User: The target is a 4Fe-4S Wbl-type domain-containing protein from Micromonospora.

Target sequence: MLPKFVGQPGQACADSDTRLFFLESTERAAKAICNTAPCRWRAECLQFVLQMTADRDRYGVWGGTTPEERRLLRRERATRRFARDAAQVARGAAQCVELWNQGWLIGDIAHHLGISYAEVYEAIDQAGVTYAMVTERNEQAQRNTDQAPTAQPQ

Starting minibinder: MKSEAAQNIDRLDRIVNELIRSERDPRLIRAAASLLSILRSYQREHGDPDEEEMDVVIREFGPEIARRRGVSLSEFDALVSAAGLND

Folding the sequences together gives this model.
């Protein structure tokens, strides 16, 4: 599907030879058309192509950018996304620690929060919960399950 | 059908669980779990990482993850390779 800005007024490339935008040898000329006029739709054009996955965006000047420039823009975007994800993981760690402090087993925390066992381990480890503490709680819970109360005095 | 990235992240998940079960090096467990947590958060927010996005996390976040957990870069690279997360 074509972007909605195609054919709108202010599209600086409208009168240009389309091949200029898809040849490596004419990248500088194509970029100049987008950037120095400038194209009214430069930002929208760039946004459209960056919404594609990298494997679908291999050619051409779009929004005044080359494929290599867009590869770097996608990498910068990924850096910001992963930094945000790291912060979000850190915020979720407080929930894990709270449930641990209430006595929850690590597997029950993972199930309750809809995250993996490994993610819970990482979260509580950052708060100083050791592997030995996790193991001991699991073993105590198993002992309690294995030691059904005796109904009769012995 | 799972993407290659999703399959490799699932493999990392299995490696982390096996390291925990075998009581192997806790520093390596923590580094692997840190990487896994970030990747799972990315999957939930943005879908599976493509090749360039995976390279970003491995090359730009991996060394700091390893450093913070006291894992050598060679140990971290072996973990990443075992999960299929790099070339």
């Amino acid at each position: 599907m074509l972007p909605k800005f195609v054919g709108q007024p202010g599209q600086a490339c409208a009168d240009s030879d389309t091949r200029l935008f898809f040849l490596e040898s004419t990248e500088r000329a194509a970029k100049a058309i987008c950037n120095t006029a400038p194209c009214r739709w430069r930002a929208e054009c760039l946004q459209f192509v960056l919404q594609m996955t990298a494997d679908r965006d291999r050619y051409g000047v779009w929004g005044g950018t080359t494929p290599e420039e867009r590869r770097l823009l996608r990498r910068e975007r990924a850096t910001r996304r992963f930094a945000r994800d790291a912060a979000q993981v850190a915020r979720g760690a407080a929930q894990c620690v709270e449930l641990w402090n209430q006595g929850w087993l690590i597997g029950d925390i993972a199930h309750h929060l809809g995250i993996s066992y490994a993610e819970v381990y990482e979260a509580i480890d950052q708060a100083g919960v050791t592997y030995a503490m996790v193991t001991e709680r699991n073993e105590q819970a198993q002992r309690n399950t294995d030691q059904a109360p005796t109904a009769q005095p012995q | 059908m799972k993407s290659e990235a999703a399959q490799n992240i699932d493999r990392l998940d299995r490696i982390v669980n096996e390291l925990i079960r075998s009581e192997r090096d806790p520093r390596l467990i923590r580094a692997a779990a840190s990487l896994l947590s970030i990747l799972r958060s990315y999957q939930r927010e943005h879908g599976d990482p493509d090749e360039e996005e995976m390279d970003v996390v491995i090359r730009e976040f991996g060394p700091e993850i390893a450093r913070r957990r006291g894992v050598s870069l060679s140990e971290f690279d072996a973990l990443v390779s075992a999960a299929g997360l790099n070339d």

Expert: Every structure and binding outcome here is a prediction from modeling, not a measurement.

User: What does Leu36His do, in the binder's second helix?

Expert: It is predicted to be tolerated. Histidine rests against the target's Ala118 as leucine does, though binder Ser41 loses its hydrogen bond to target Asp85. With no gain, the starting design remains the best design so far.

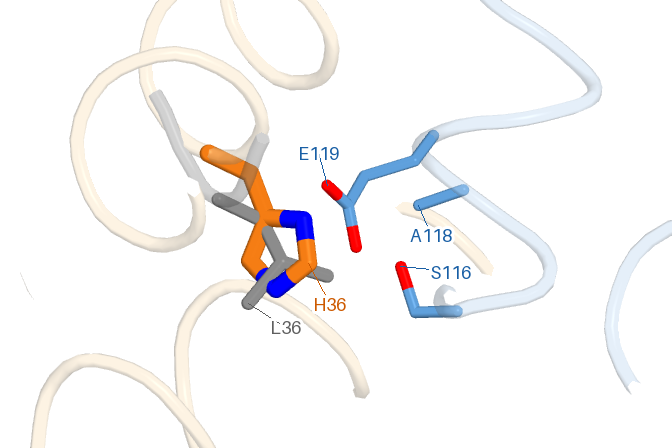
Leu36His near target Ser116, Ala118 and Glu119, with the old side chain gray, the new one orange and target residues blue. The close-ups each come from a single predicted structure, whose polar contacts are dashed; a bond that most other predictions lack is treated as absent in the text.

User: And Arg44Trp, in the same helix?

Expert: This swap is predicted to be damaging and is dropped. Arginine forms a salt bridge with the target's Glu119, whereas tryptophan finds no lasting contact. Neutral bulk apparently cannot replace the positive charge.

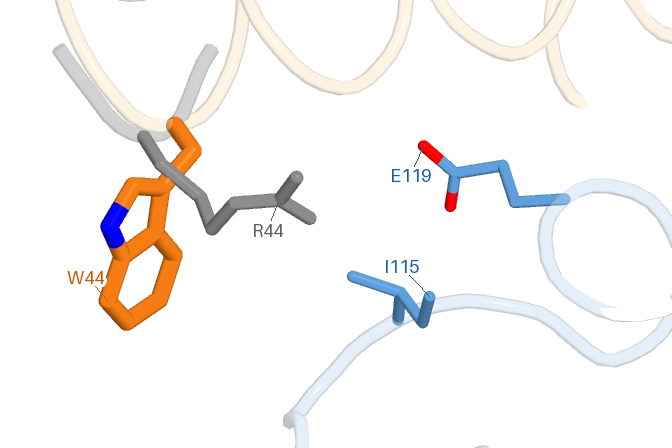
Arg44Trp beside target Ile115 and Glu119.

User: What about Ser34Ala, also in helix 2?

Expert: Predicted binding is about the same, so serine stays. Its hydroxyl hydrogen-bonds to the target's Glu122, which alanine only grazes. That bond seems dispensable.

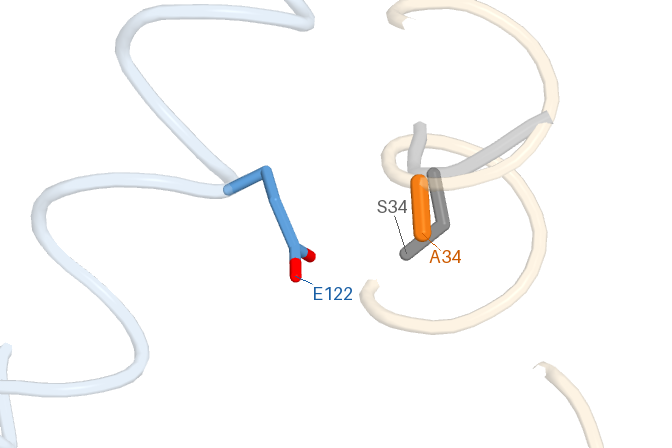
Ser34Ala beside target Glu122.

User: How does Asp55Tyr fare, in helix 3?

Expert: It is predicted to be tolerated, without earning a place. A salt bridge to the target's Arg75 gives way to tyrosine lying against that arginine. Binder Asp50 gains contact with target Ala54, while binder Glu52 loses its bridge to target Arg71. The new packing may offset the lost charge pairs.

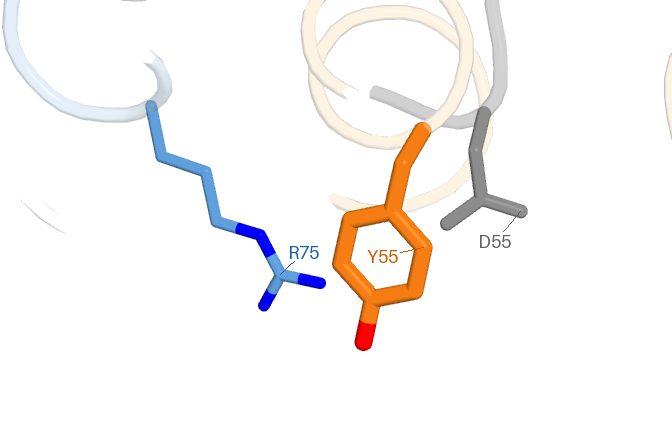
Asp55Tyr beside target Arg75.

User: Suppose Asp13Glu in helix 1 comes with Arg44Glu?

Expert: The pair is predicted to bind far worse and is discarded. Position 13 has no stable hold on the target either way. Glu44 loses the bridge to target Glu119, and binder Glu45 ends up near the like-charged target Asp85. Losing arginine is the likely problem, as with tryptophan, though the swaps aren't separated.

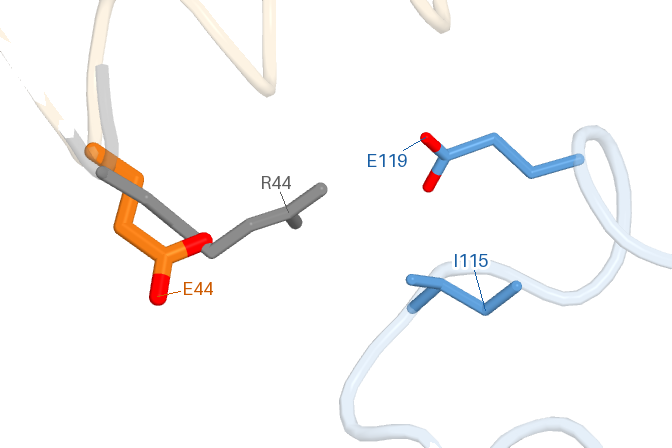
Arg44Glu beside target Ile115 and Glu119.

User: What happens with Ser34His plus Val56Ile?

Expert: Together they are predicted to be damaging, and neither is kept. His34 gives up the hydrogen bond to target Glu122, but so did the harmless alanine. In helix 3, Val56 nestles against the target's Arg75, Ala78 and Thr79; isoleucine retains only Arg75, and binder Glu52 and Asp55 lose their bridges to it. The larger residue may fit poorly, although histidine could contribute.

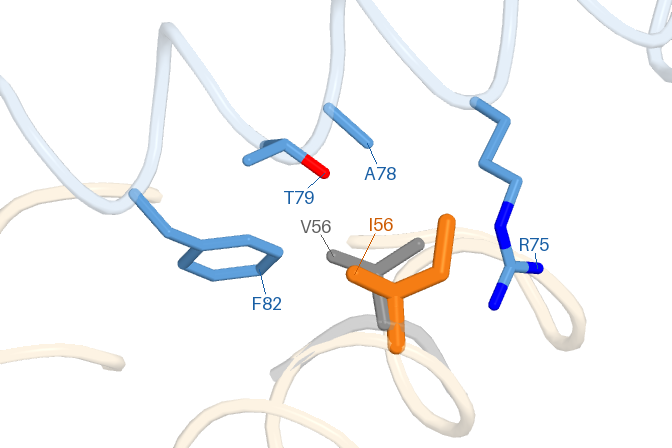
Val56Ile among target Arg75, Ala78, Thr79 and Phe82.

User: What about Ile38Tyr, in helix 2?

Expert: The prediction is essentially unchanged, so the starting design stands. Tyrosine covers the target's Phe82 and Ala86 as isoleucine does, suggesting room for a ring. Binder His46 gains a hydrogen bond to target Asp85, while binder Ser41 and Tyr42 lose theirs.

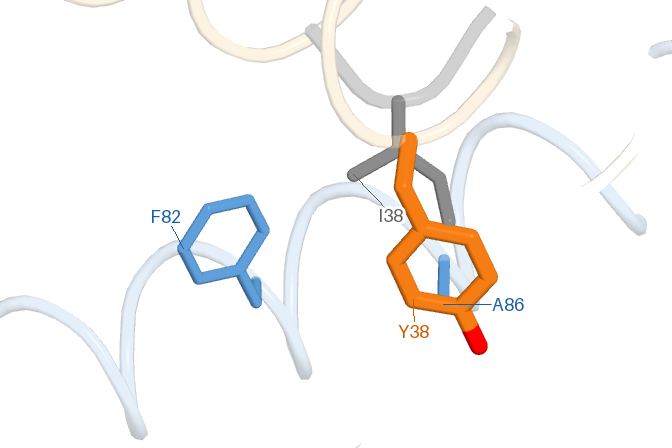
Ile38Tyr beside target Phe82 and Ala86.

User: And Leu39Pro with Asp50Tyr?

Expert: This variant is predicted to bind far worse and is set aside. The model cannot place it reliably on the target. Leu39 normally leans on target Phe82, while Asp50, in a loop, only brushes target Thr53 and Ala54. Proline lacks the backbone hydrogen a helix needs and may distort helix 2, but neither swap appears alone.

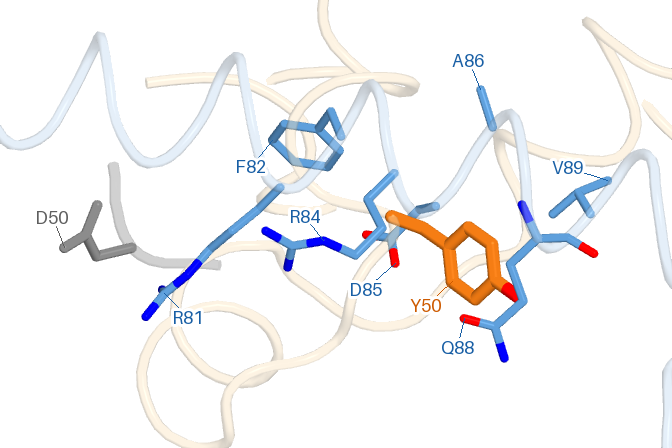
Asp50Tyr, with the variant overlaid on the earlier design's pose and target Arg81, Phe82, Arg84, Asp85, Ala86, Gln88 and Val89 drawn.

User: What does Glu52Ala do, in helix 3?

Expert: It is predicted to be tolerated, though it isn't adopted. Glutamate bridges to the target's Arg71 and Arg75, while alanine merely skims target Ala54. Those bridges may add little because other binder acids, Asp55 and Glu60, also pair with Arg75.

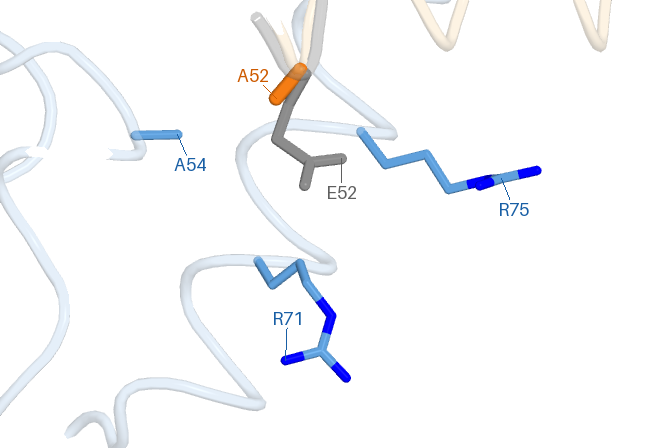
Glu52Ala near target Ala54, Arg71 and Arg75.

User: How about Ile38Leu and Arg40Lys, both in helix 2?

Expert: The pair is predicted to be advantageous and becomes the best design so far. Position 38 shifts from the target's Phe82 and Ala86 to its Asp85 and Ala86. Lys40 lies against target Glu119, a suitable neighbor for a positive residue, where arginine had no consistent partner. Binder Ala33 also reaches target Glu122, while binder Ser41 loses its hydrogen bond to Asp85. This step alone cannot divide the credit.

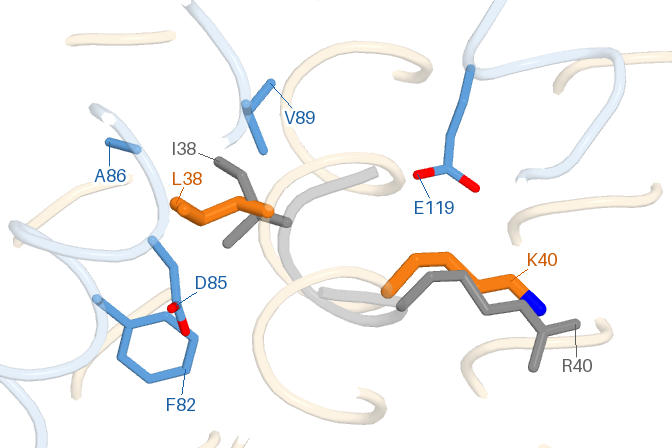
Ile38Leu and Arg40Lys with target Phe82, Asp85, Ala86, Val89 and Glu119.

User: On that design, what does Tyr42Asp do in helix 2?

Expert: Predicted binding holds about level, and tyrosine stays. It touches the target's Arg81 and Phe82 and hydrogen-bonds to Arg81 and, through backbone, Asp85. Aspartate keeps the Phe82 contact and forms a salt bridge with Arg81, but sits near negative Asp85. Binder Leu39 also slips off Phe82. Gains and losses plausibly cancel.

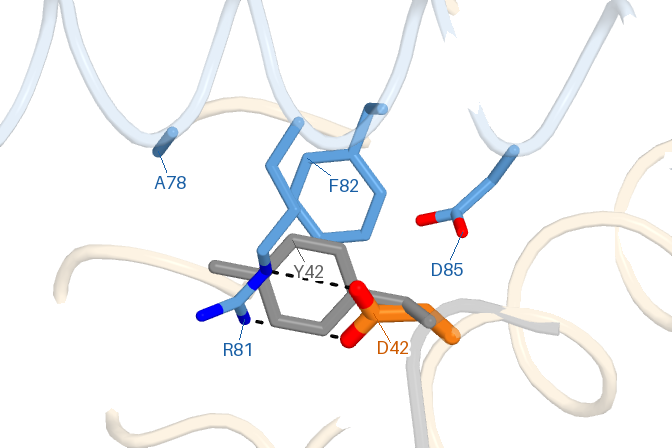
Tyr42Asp among target Ala78, Arg81, Phe82 and Asp85.

User: What if Leu38Ile restores the original residue, with Lys40 still present?

Expert: That is predicted to bind worse, so leucine remains. Isoleucine returns to the target's Phe82 and Ala86, giving up Asp85. This isolates a contribution from Leu38. Leucine branches farther from the backbone, which may suit both the helix and this surface better.

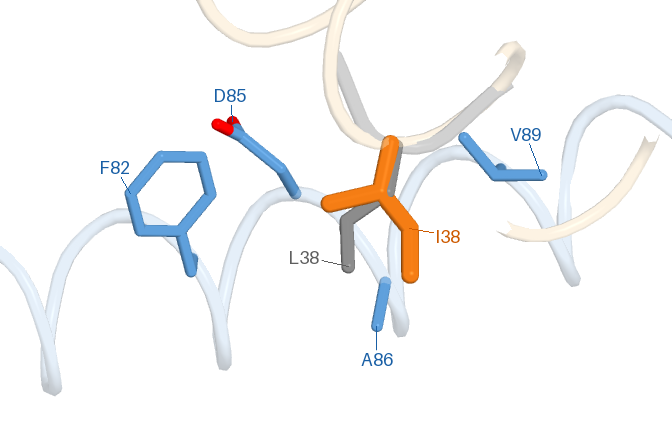
Leu38Ile near target Phe82, Asp85, Ala86 and Val89.

User: And Glu53Leu, in helix 3?

Expert: It is predicted to be severely damaging and is rejected. In the best design so far, Glu53 bridges to the target's Arg77 and Arg81 and touches its Ala78. Leucine cannot pair with those charges, and no trustworthy bound arrangement emerges. This acid appears to be an anchor in a way Glu52 is not.

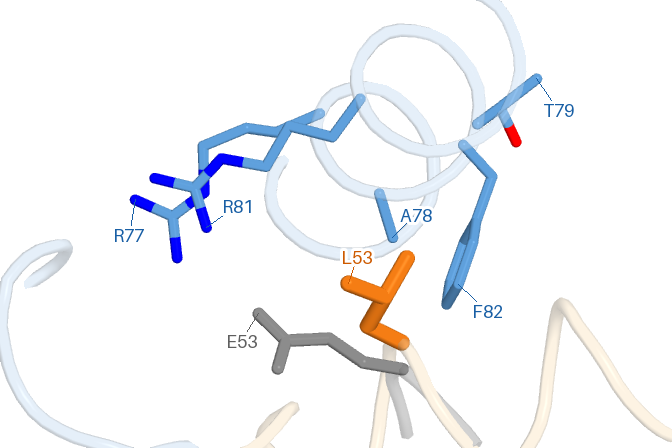
Glu53Leu, with the variant overlaid on the earlier design's pose, near target Arg77, Ala78, Thr79, Arg81 and Phe82.

User: What about Glu23Gln, in the loop after helix 1?

Expert: This swap is predicted to bind better, giving a new best design so far. Glutamine keeps the contact with target Tyr131 and adds a hydrogen bond to target Tyr121. A neutral amide, able to donate and accept hydrogen bonds, may suit these rings better than an acid. Binder Ile20 also gains target Ala118, while binder Arg30 loses its packing against target Asp125.

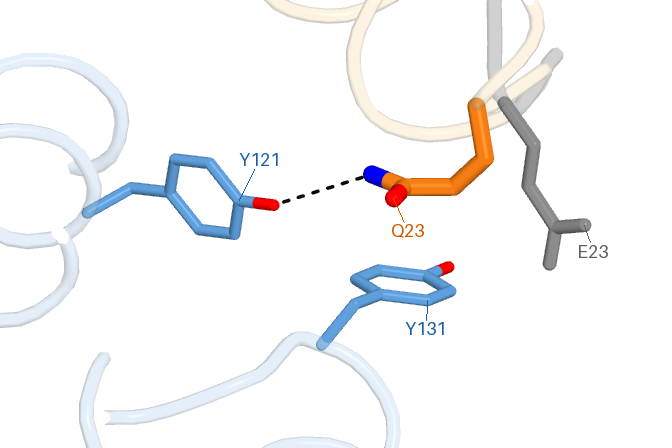
Glu23Gln beside target Tyr121 and Tyr131.

User: How do Arg30Asn and His46Gln fare together, in helix 2?

Expert: They are predicted to bind far worse and aren't carried forward. Asn30 reduces a salt bridge with target Asp125 to a hydrogen bond. Gln46 still touches target Arg81 but lacks histidine's hydrogen bond to it. Binder Gln23, Ser37 and Ser41 lose contacts too, suggesting wider loosening that cannot be pinned on either swap.

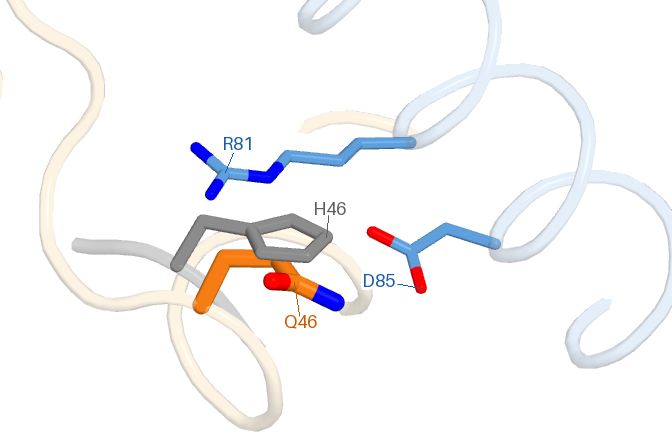
His46Gln beside target Arg81 and Asp85.

User: And Glu45Asp in helix 2 with Val57Asn in helix 3?

Expert: The combination is predicted to be damaging and is left out. Glu45 hardly reaches the target's Asp85 and Gln88, whereas Asp45 presses its negative charge against Asp85. Asn57 still meets target Phe82, but offers a polar amide in place of a nonpolar side chain. Binder Gln23 also loses its bond to target Tyr121. Either swap could be responsible.

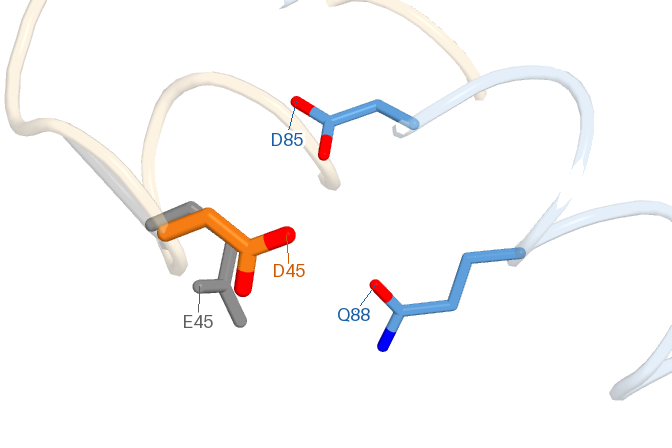
Glu45Asp beside target Asp85 and Gln88.

User: Which design comes out best overall?

Expert: The one carrying Glu23Gln, Ile38Leu and Arg40Lys. It is predicted to bind far better than the start, with a confidently modeled interface.

Final sequence: MKSEAAQNIDRLDRIVNELIRSQRDPRLIRAAASLLSLLKSYQREHGDPDEEEMDVVIREFGPEIARRRGVSLSEFDALVSAAGLND

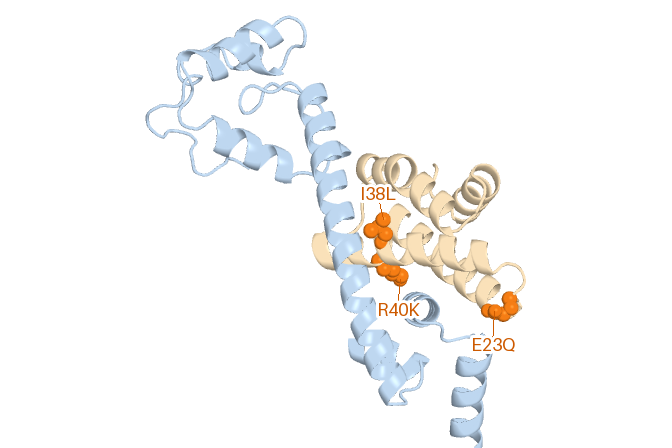
The final complex, with the target pale blue, the binder pale orange and side chains that differ from the start as orange spheres.

User: What does this target want from a binder?

Expert: The predictions favor nonpolar side chains around the target's Phe82, flanked by complementary charges. In the final model, binder Leu38, Leu39, Tyr42, Val57 and Phe61 surround that ring, with Val56 nearby. Leucine is preferred to isoleucine at 38.

The target's arginines call for acids, above all binder Glu53 facing Arg81; Glu52 and Asp55 are individually replaceable. Its acidic patch favors positive residues, most clearly binder Arg44 at target Glu119, with Lys40 alongside and Arg30 at target Asp125. Its Tyr121 and Tyr131 suit neutral Gln23 and nonpolar Ile20 on the binder.

The predictions argue against removing the charge at binder positions 44 or 53. Paired swaps also caution, less firmly, against proline in helix 2, extra bulk at 56, a polar residue at 57, and replacing Arg30 and His46 together. An acid near target Asp85 looks risky too, though it is tolerated at binder position 42, where it also pairs with target Arg81.